Target, the molybdopterin synthase sulfur carrier subunit from an unclassified Caldilineaceae bacterium: MGRLAAVPPDLPQGKRRTVNVRLVLFAGLRQAAGFKRETVTLPEDATVGDLLESRVPDLLGRTFYVAVNEEFAQRDTVLHEGDEVALLPPVSGGQTCPPCSPSPRPPAPSH

Starting design, an 83-residue minibinder: PPPISDAELIRRARVIAEELNGEPSEAGVRRAARKLRRLMRNVSAGQVLKVIYFLDKFAAGLENEDYFDMLIERLLVVLPAKQ

Predicted structure:
Amino acid sequence: MGRLAAVPPDLPQGKRRTVNVRLVLFAGLRQAAGFKRETVTLPEDATVGDLLESRVPDLLGRTFYVAVNEEFAQRDTVLHEGDEVALLPPVSGGQTCPPCSPSPRPPAPSH
Amino acid sequence: PPPISDAELIRRARVIAEELNGEPSEAGVRRAARKLRRLMRNVSAGQVLKVIYFLDKFAAGLENEDYFDMLIERLLVVLPAKQ
Repeated sequence: MGRLAAVPPDLPQGKRRTVNVRLVLFAGLRQAAGFKRETVTLPEDATVGDLLESRVPDLLGRTFYVAVNEEFAQRDTVLHEGDEVALLPPVSGGQTCPPCSPSPRPPAPSH
Repeated sequence: PPPISDAELIRRARVIAEELNGEPSEAGVRRAARKLRRLMRNVSAGQVLKVIYFLDKFAAGLENEDYFDMLIERLLVVLPAKQ
């Protein structure tokens, strides 16, 4: 079996539990992350914040609502097996990203 | 007037969702959003969340899912500011 030289006594014990949670993204968060729904495996006692850092770190600086199992929650909410975490962005009529092209488009050169 | 019950809220949201699915267009999204915002004028944030979950589940696997994504985005205005 081709494996890394893992030391058998240091192998993660079968006693270290992981949980599988579903992450659901809404609206523009889907485009920002590149997916709508995904199952994420996390260590036992992981929080919503841990989920975000693990799977969607690029969203950490954004403002959004968090819901767990159809109820609003906080980022320090501890997650359990089978939980569904939803991220709902705040209203933004335009998800325009002006840093790339903040000025109006100039017309084509007419020379 | 008293807030709409969860069951009636979802029943009305389903009718609006079916209308959008039958006419999937930007105009349809705008119409659906207007109806839902009016419907949810006096509901709790938890009820708004229930409608959003309903719409997402309703649209799951439909060819028109992108229009429902647009609809949901337009409904987020009814959520109260996070404290």

The site lies mostly on the target's strands, where F26, Y65, A67, F72 and L88 form a largely hydrophobic surface. The target's basic R30, K36 and R37 line one edge, its acidic E70 and E84 lie along another, and a loop carrying P89, P90 and V91 extends the nonpolar area.

The binder meets this site with helices 3 and 4. Its L49, I52, I72, L76 and L79 cover the hydrophobic surface, while its D56, E65 and D69 form salt bridges to the basic edge.

All structures and binding effects described here are computed predictions, with no laboratory measurement behind them. Each candidate is built on, and compared with, the best design up to that point, called the parent sequence.

## Candidate 1: D56Y+A60D

The D56Y+A60D variant is predicted to bind the target about as well as the parent sequence. On binder helix 3, D56 lies against target F26 and pairs with target R30 and R37. Tyrosine gives up those salt bridges and rests on target V24 and F26. In the following loop, the binder's A60 only grazes target R37, whereas D60 forms a salt bridge with it.

The new packing and the relocated charge may offset what is lost, although neither mutation is tested alone. Neither is kept.

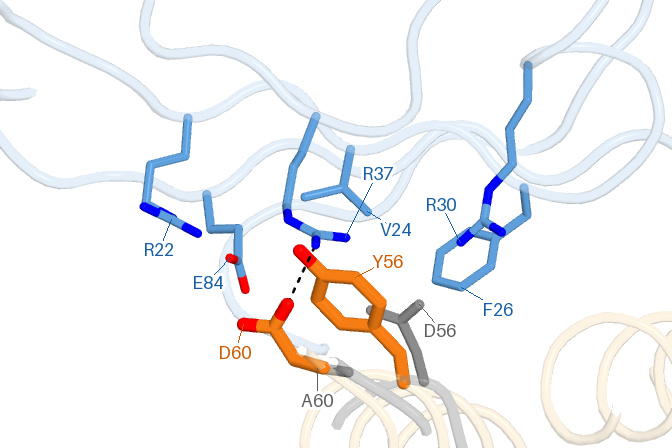
D56Y+A60D near target R22, V24, F26, R30, R37 and E84, with old side chains in gray, new ones in orange and target residues in blue. Each close-up shows one of several predicted models, with close polar atoms joined by dashes; some don't hold up in repeat predictions, and the text doesn't count them.

## Candidate 2: L49A+V77Y

The change is L49A+V77Y, and the predicted hold on the target is looser. In the parent sequence, L49 on helix 3 nestles among target A67, E70, E71, F72 and L88, and V77 on helix 4 touches target V91.

The variant cannot be placed reliably on the target, so its contacts are unknown. Alanine plausibly leaves a gap where leucine sits, and tyrosine may be too bulky beside the target loop, but the two effects cannot be separated. Both mutations are dropped.

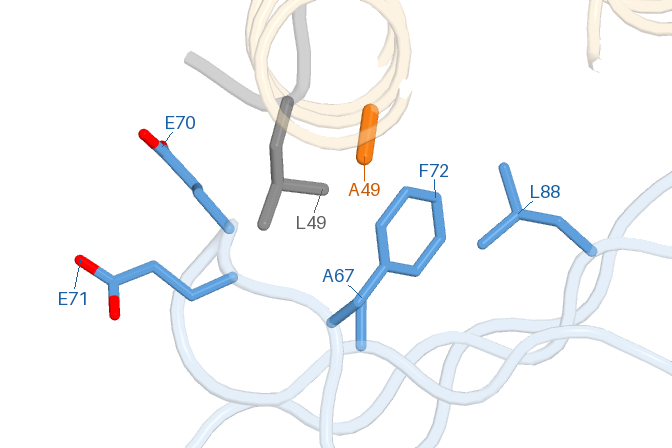
L49A with target A67, E70, E71, F72 and L88.

## Candidate 3: L49M+L79Y

With L49M+L79Y in place, the binder is expected to underperform the parent sequence. Methionine keeps binder position 49 hydrophobic but trades a branched side chain for a longer, more flexible one. On helix 4, tyrosine replaces a leucine that lies against target Y65 and F72.

Again, no dependable binding arrangement emerges. Shape may matter as well as hydrophobicity around target F72, though either mutation could be responsible. The parent sequence stands.

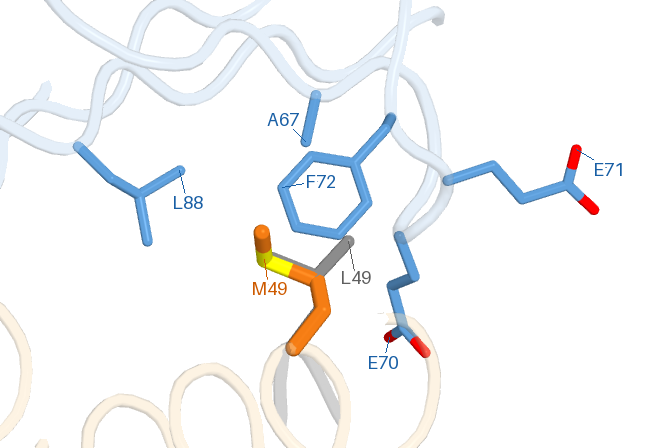
L49M, with the variant laid onto the earlier design's pose, beside target A67, E70, E71, F72 and L88.

## Candidate 4: E23D

For the E23D variant, modelled binding is about the same. Binder position 23 sits in a loop, and neither glutamate nor aspartate makes a lasting contact with the target. Shortening a side chain away from the interface while keeping its charge would be expected to matter little. The mutation is not carried forward.

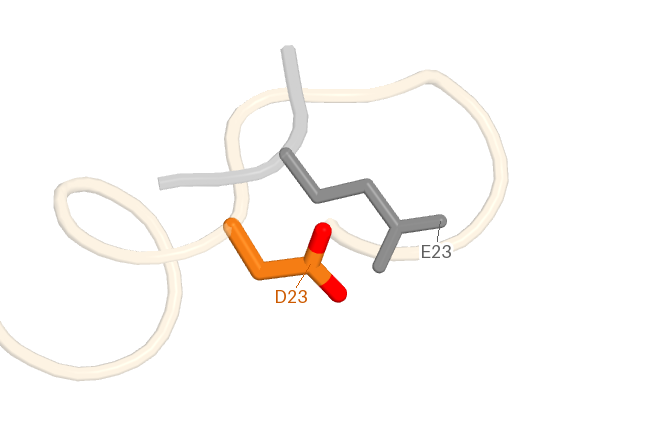
E23D on the binder, with no target residue close enough to be drawn.

## Candidate 5: G46S

G46S leaves the computed hold on the target neither tighter nor looser. G46 on binder helix 3 only brushes target F72, and serine does the same. There seems to be room for a small side chain here, but the added hydroxyl finds no partner on the target. Glycine stays.

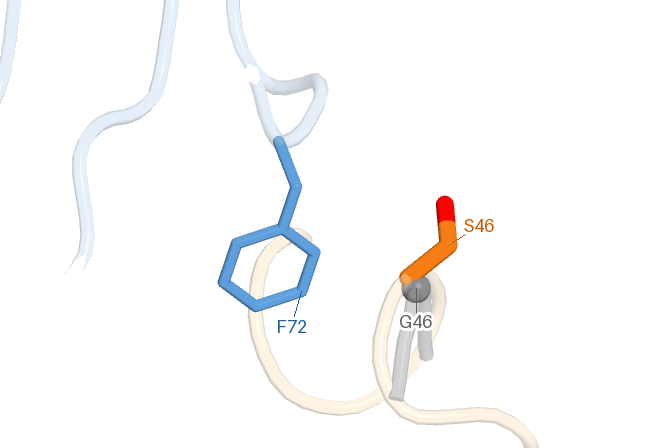
G46S beside target F72.

## Candidate 6: N21Q+Y53I

Carrying N21Q+Y53I, the binder is predicted to outbind the parent sequence by a wide margin. Position 21 on helix 1 has no stable contact with the target before or after. On helix 3, Y53 lies across target E70, E84 and A86, while the smaller isoleucine retains only the contact with E70. The binder's K50 also gains a hydrogen bond to the backbone of target E70.

Removing a bulky ring may let helix 3 settle more favorably against the target. Location makes Y53I the likelier cause, but it is not tested separately. Both mutations enter the parent sequence.

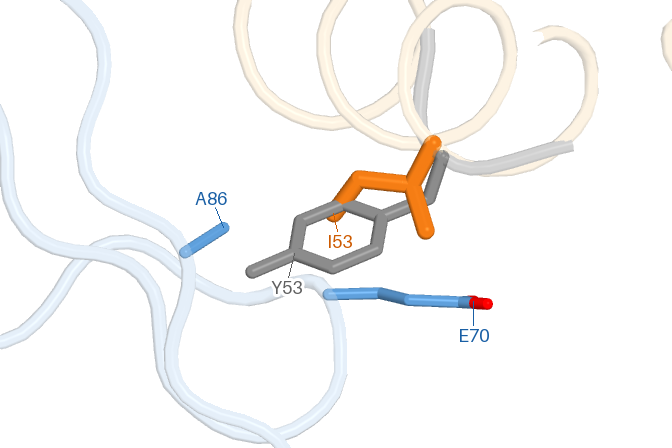
Y53I, with the old binder laid onto the new pose, beside target E70 and A86.

## Candidate 7: D66L+L79A

The D66L+L79A variant binds the target worse in the prediction. Both positions are on binder helix 4, where residue 66 makes no consistent target contact in either form. L79 rests against target Y65 and L88 in the current parent sequence, whereas alanine merely skims target S92 and G93. The binder shifts, and the backbone hydrogen bond from its P80 to target Y65 disappears.

The contacts suggest that leucine's bulk helps seat this end of the helix. The pair is discarded.

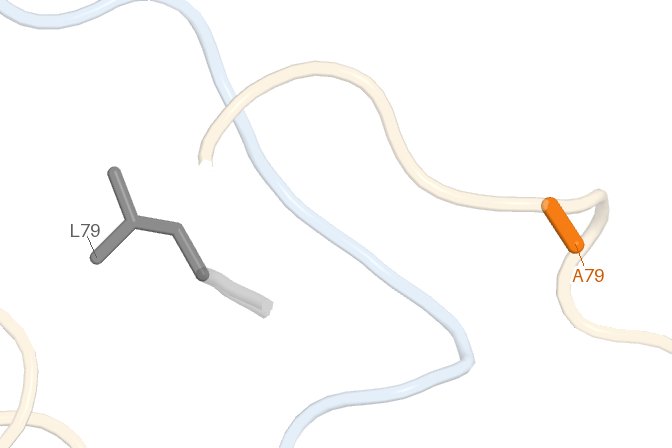
L79A, with the old binder laid onto the new pose and no target residue close enough to be drawn.

## Candidate 8: D66L

With D66L as the only change, the predicted hold is essentially unaltered. Neither aspartate nor leucine at binder position 66 engages the target steadily, so this charge appears dispensable. The result points to L79A as the source of the previous candidate's loss. D66L is not kept.

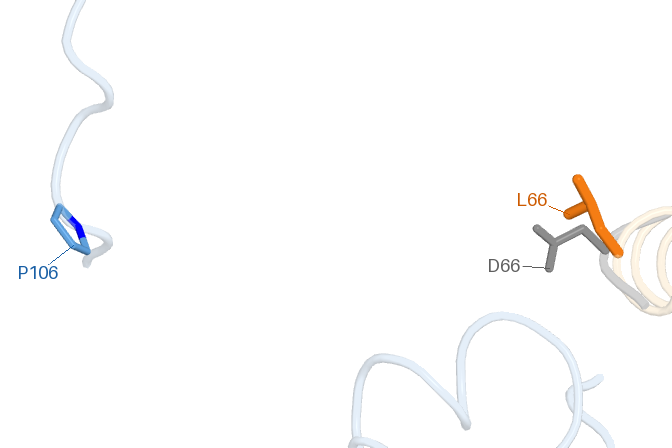
D66L with target P106.

## Candidate 9: D56E

With D56E in place, the binder is expected to outbind the parent sequence. The binder's D56 touches target F26 and engages target R37 through a salt bridge and a backbone hydrogen bond. Glutamate lacks that hydrogen bond but keeps the salt bridge and the F26 contact, and it also reaches target V24.

The extra methylene probably lets one side chain cover more hydrophobic surface while still presenting a negative charge to the basic edge. D56E is carried forward.

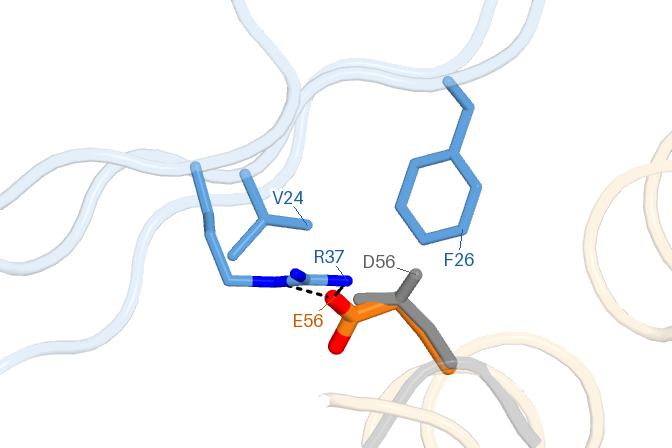
D56E with target V24, F26 and R37.

## Candidate 10: E56R

The E56R variant is predicted to bind far worse. Arginine at binder position 56 still lies on target F26, but the contact with target V24 and the salt bridge are gone. Its positive charge now sits close to target R30 and R37, and the binder moves on the site.

Repulsion is the likely explanation, and it suggests that a long side chain is not enough here. E56 is retained.

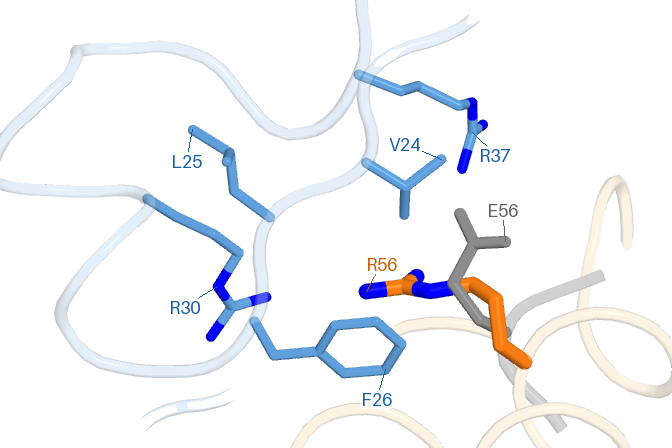
E56R with target V24, L25, F26, R30 and R37.

## Candidate 11: P80M

The mutation is P80M, and the modelled hold is tighter. Near the end of binder helix 4, P80 makes a backbone hydrogen bond to target Y65. Methionine instead packs against that tyrosine, and the binder repositions. Its I53 gains contact with target F26, its L79 moves from target Y65 and L88 to F72, and its V77 leaves target V91.

The gain could come from the new packing or from freeing the backbone of proline's constraints, and the rearrangement makes it hard to tell which. P80M joins the parent sequence.

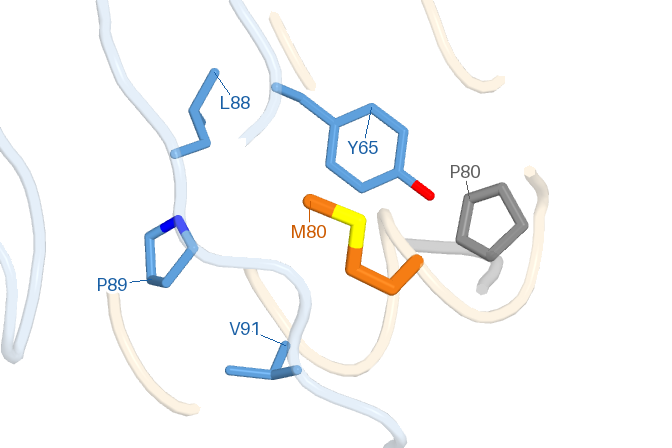
P80M with target Y65, L88, P89 and V91.

## Candidate 12: E56K+E73P

Given E56K+E73P, the binder is predicted to fall far short of the parent sequence. In that parent, E56 pairs with target R22 and R37 and lies over target V24 and F26, while E73 on helix 4 touches target A27. The variant has no trustworthy placement from which to read new contacts.

Lysine reverses the charge facing the basic edge, as arginine does, and proline within a helix removes a backbone hydrogen bond and can cause a kink. Either could account for the loss, and neither is kept.

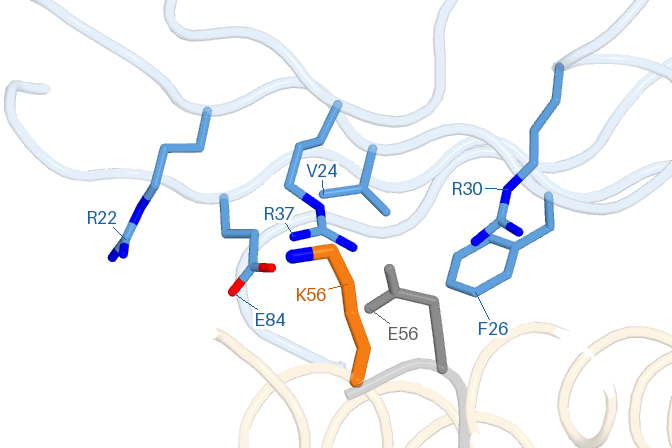
E56K with target R22, V24, F26, R30, R37 and E84.

## Candidate 13: E56N+D69P

For E56N+D69P, computed binding is much worse. Asparagine at binder position 56 keeps the contact with target F26 and hydrogen bonds to target R30, but loses the salt bridges and the packing on target V24. On helix 4, D69 pairs with target R30 and K36, whereas proline has no lasting target contact. Binder E65 also loses its salt bridge to target R37, and binder I53 parts from target F26.

Much of the charge pairing along the basic edge thus vanishes at once, and proline may also distort the helix. The individual costs are unknown, and both mutations are dropped.

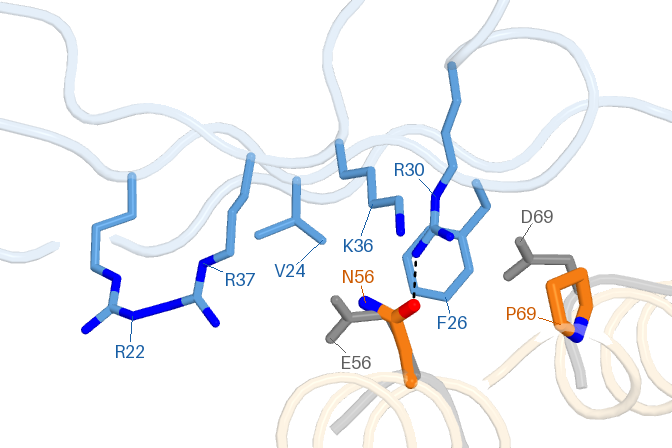
E56N+D69P with target R22, V24, F26, R30, K36 and R37.

## Candidate 14: E73M+M80L

E73M+M80L makes the predicted hold far looser. The binder's E73 rests on target A27, while methionine makes only glancing contact with target A27, S92 and G93. At binder position 80, leucine lies on target P90 and V91, giving up methionine's contact with target Y65.

Weaker contact with target A27 or the departure from Y65 may be to blame, though these changes do not clearly explain so large a loss. The parent sequence is unchanged.

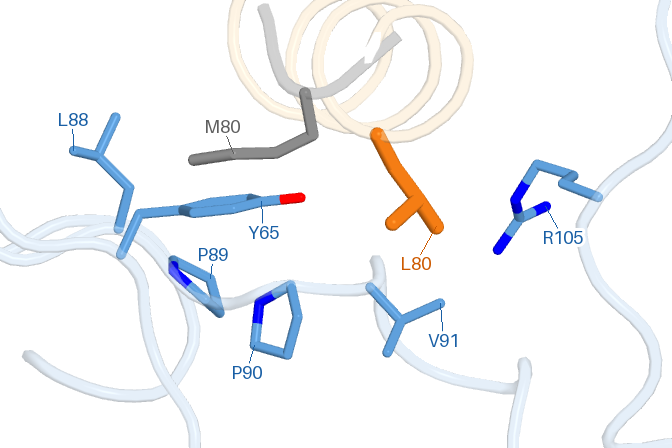
M80L with target Y65, L88, P89, P90, V91 and R105.

## Candidate 15: M40L+M80D

With M40L+M80D in place, the binder is predicted to outbind the parent sequence. Position 40 on helix 2 has no steady contact with the target as either residue. Binder D80 replaces methionine's packing on target Y65 with a hydrogen bond and also lies against target P90 and V91. Elsewhere, binder A45, I53 and V77 gain contacts with target F72, A86 and V91 respectively, while binder L49 leaves target E70 and I53 leaves target F26.

Aspartate may suit this spot because it engages the tyrosine and the loop together, whereas leucine reaches only the loop. An effect of M40L on the binder's own fold cannot be excluded. Both mutations are carried forward.

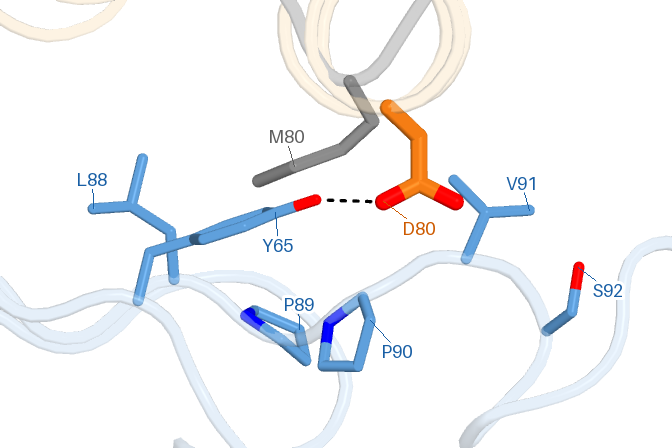
M80D with target Y65, L88, P89, P90, V91 and S92.

## Candidate 16: L49K

The L49K variant is expected to bind far worse. The binder's L49 sits among target A67, E71, F72 and L88, and with lysine there the complex cannot be modelled with confidence.

Burying a charge against this mostly nonpolar patch is probably costly, even with target glutamates nearby. This single mutation shows the sensitivity of position 49, which the alanine and methionine pairs could only suggest. Leucine stays.

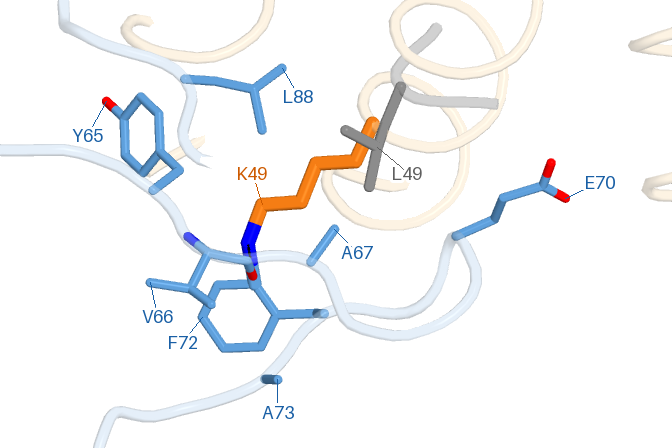
L49K with target Y65, V66, A67, E70, F72, A73 and L88.

## The resulting design and what the target favors

The best design overall is candidate 15: PPPISDAELIRRARVIAEELQGEPSEAGVRRAARKLRRLLRNVSAGQVLKVIIFLEKFAAGLENEDYFDMLIERLLVVLDAKQ

It differs from the start by N21Q+M40L+Y53I+D56E+P80D. Its predicted binding is far better, and its interface is modelled with confidence.

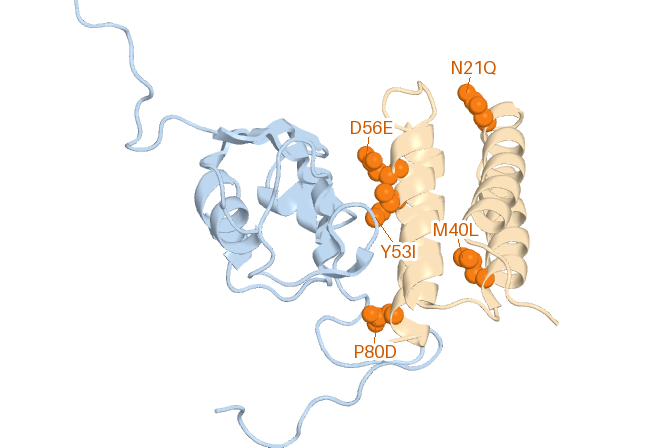
The whole final complex, with the target in pale blue, the binder in pale orange and the side chains that differ from the start as orange spheres.

The predictions favor a binder with an aliphatic center. Leucine at binder position 49 fits against target A67, F72 and L88, and leucine at 79 supports helix 4 beside target Y65. Binder I52, I72 and L76 cover target F26, L88 and P89, though no candidate varies them. At binder position 53, isoleucine appears preferable to tyrosine, with the caveat that it arrives alongside N21Q.

Around that center, the predictions favor complementary polar groups. Glutamate at binder position 56 combines packing on target V24 and F26 with a salt bridge to R37. Binder E65 and D69 pair with the same basic edge, and binder K57 pairs with target E70 and E84. Binder position 80 does best with a side chain that engages target Y65, as aspartate does in the best design.

The changes to avoid are a positive charge at binder position 49 or 56 and truncation of L79. Proline at binder position 69 or 73 and other replacements for L49 also look unfavorable, although they are seen only in pairs. The single mutations tried at binder positions 23, 46 and 66, which have little or no target contact, offer no predicted gain.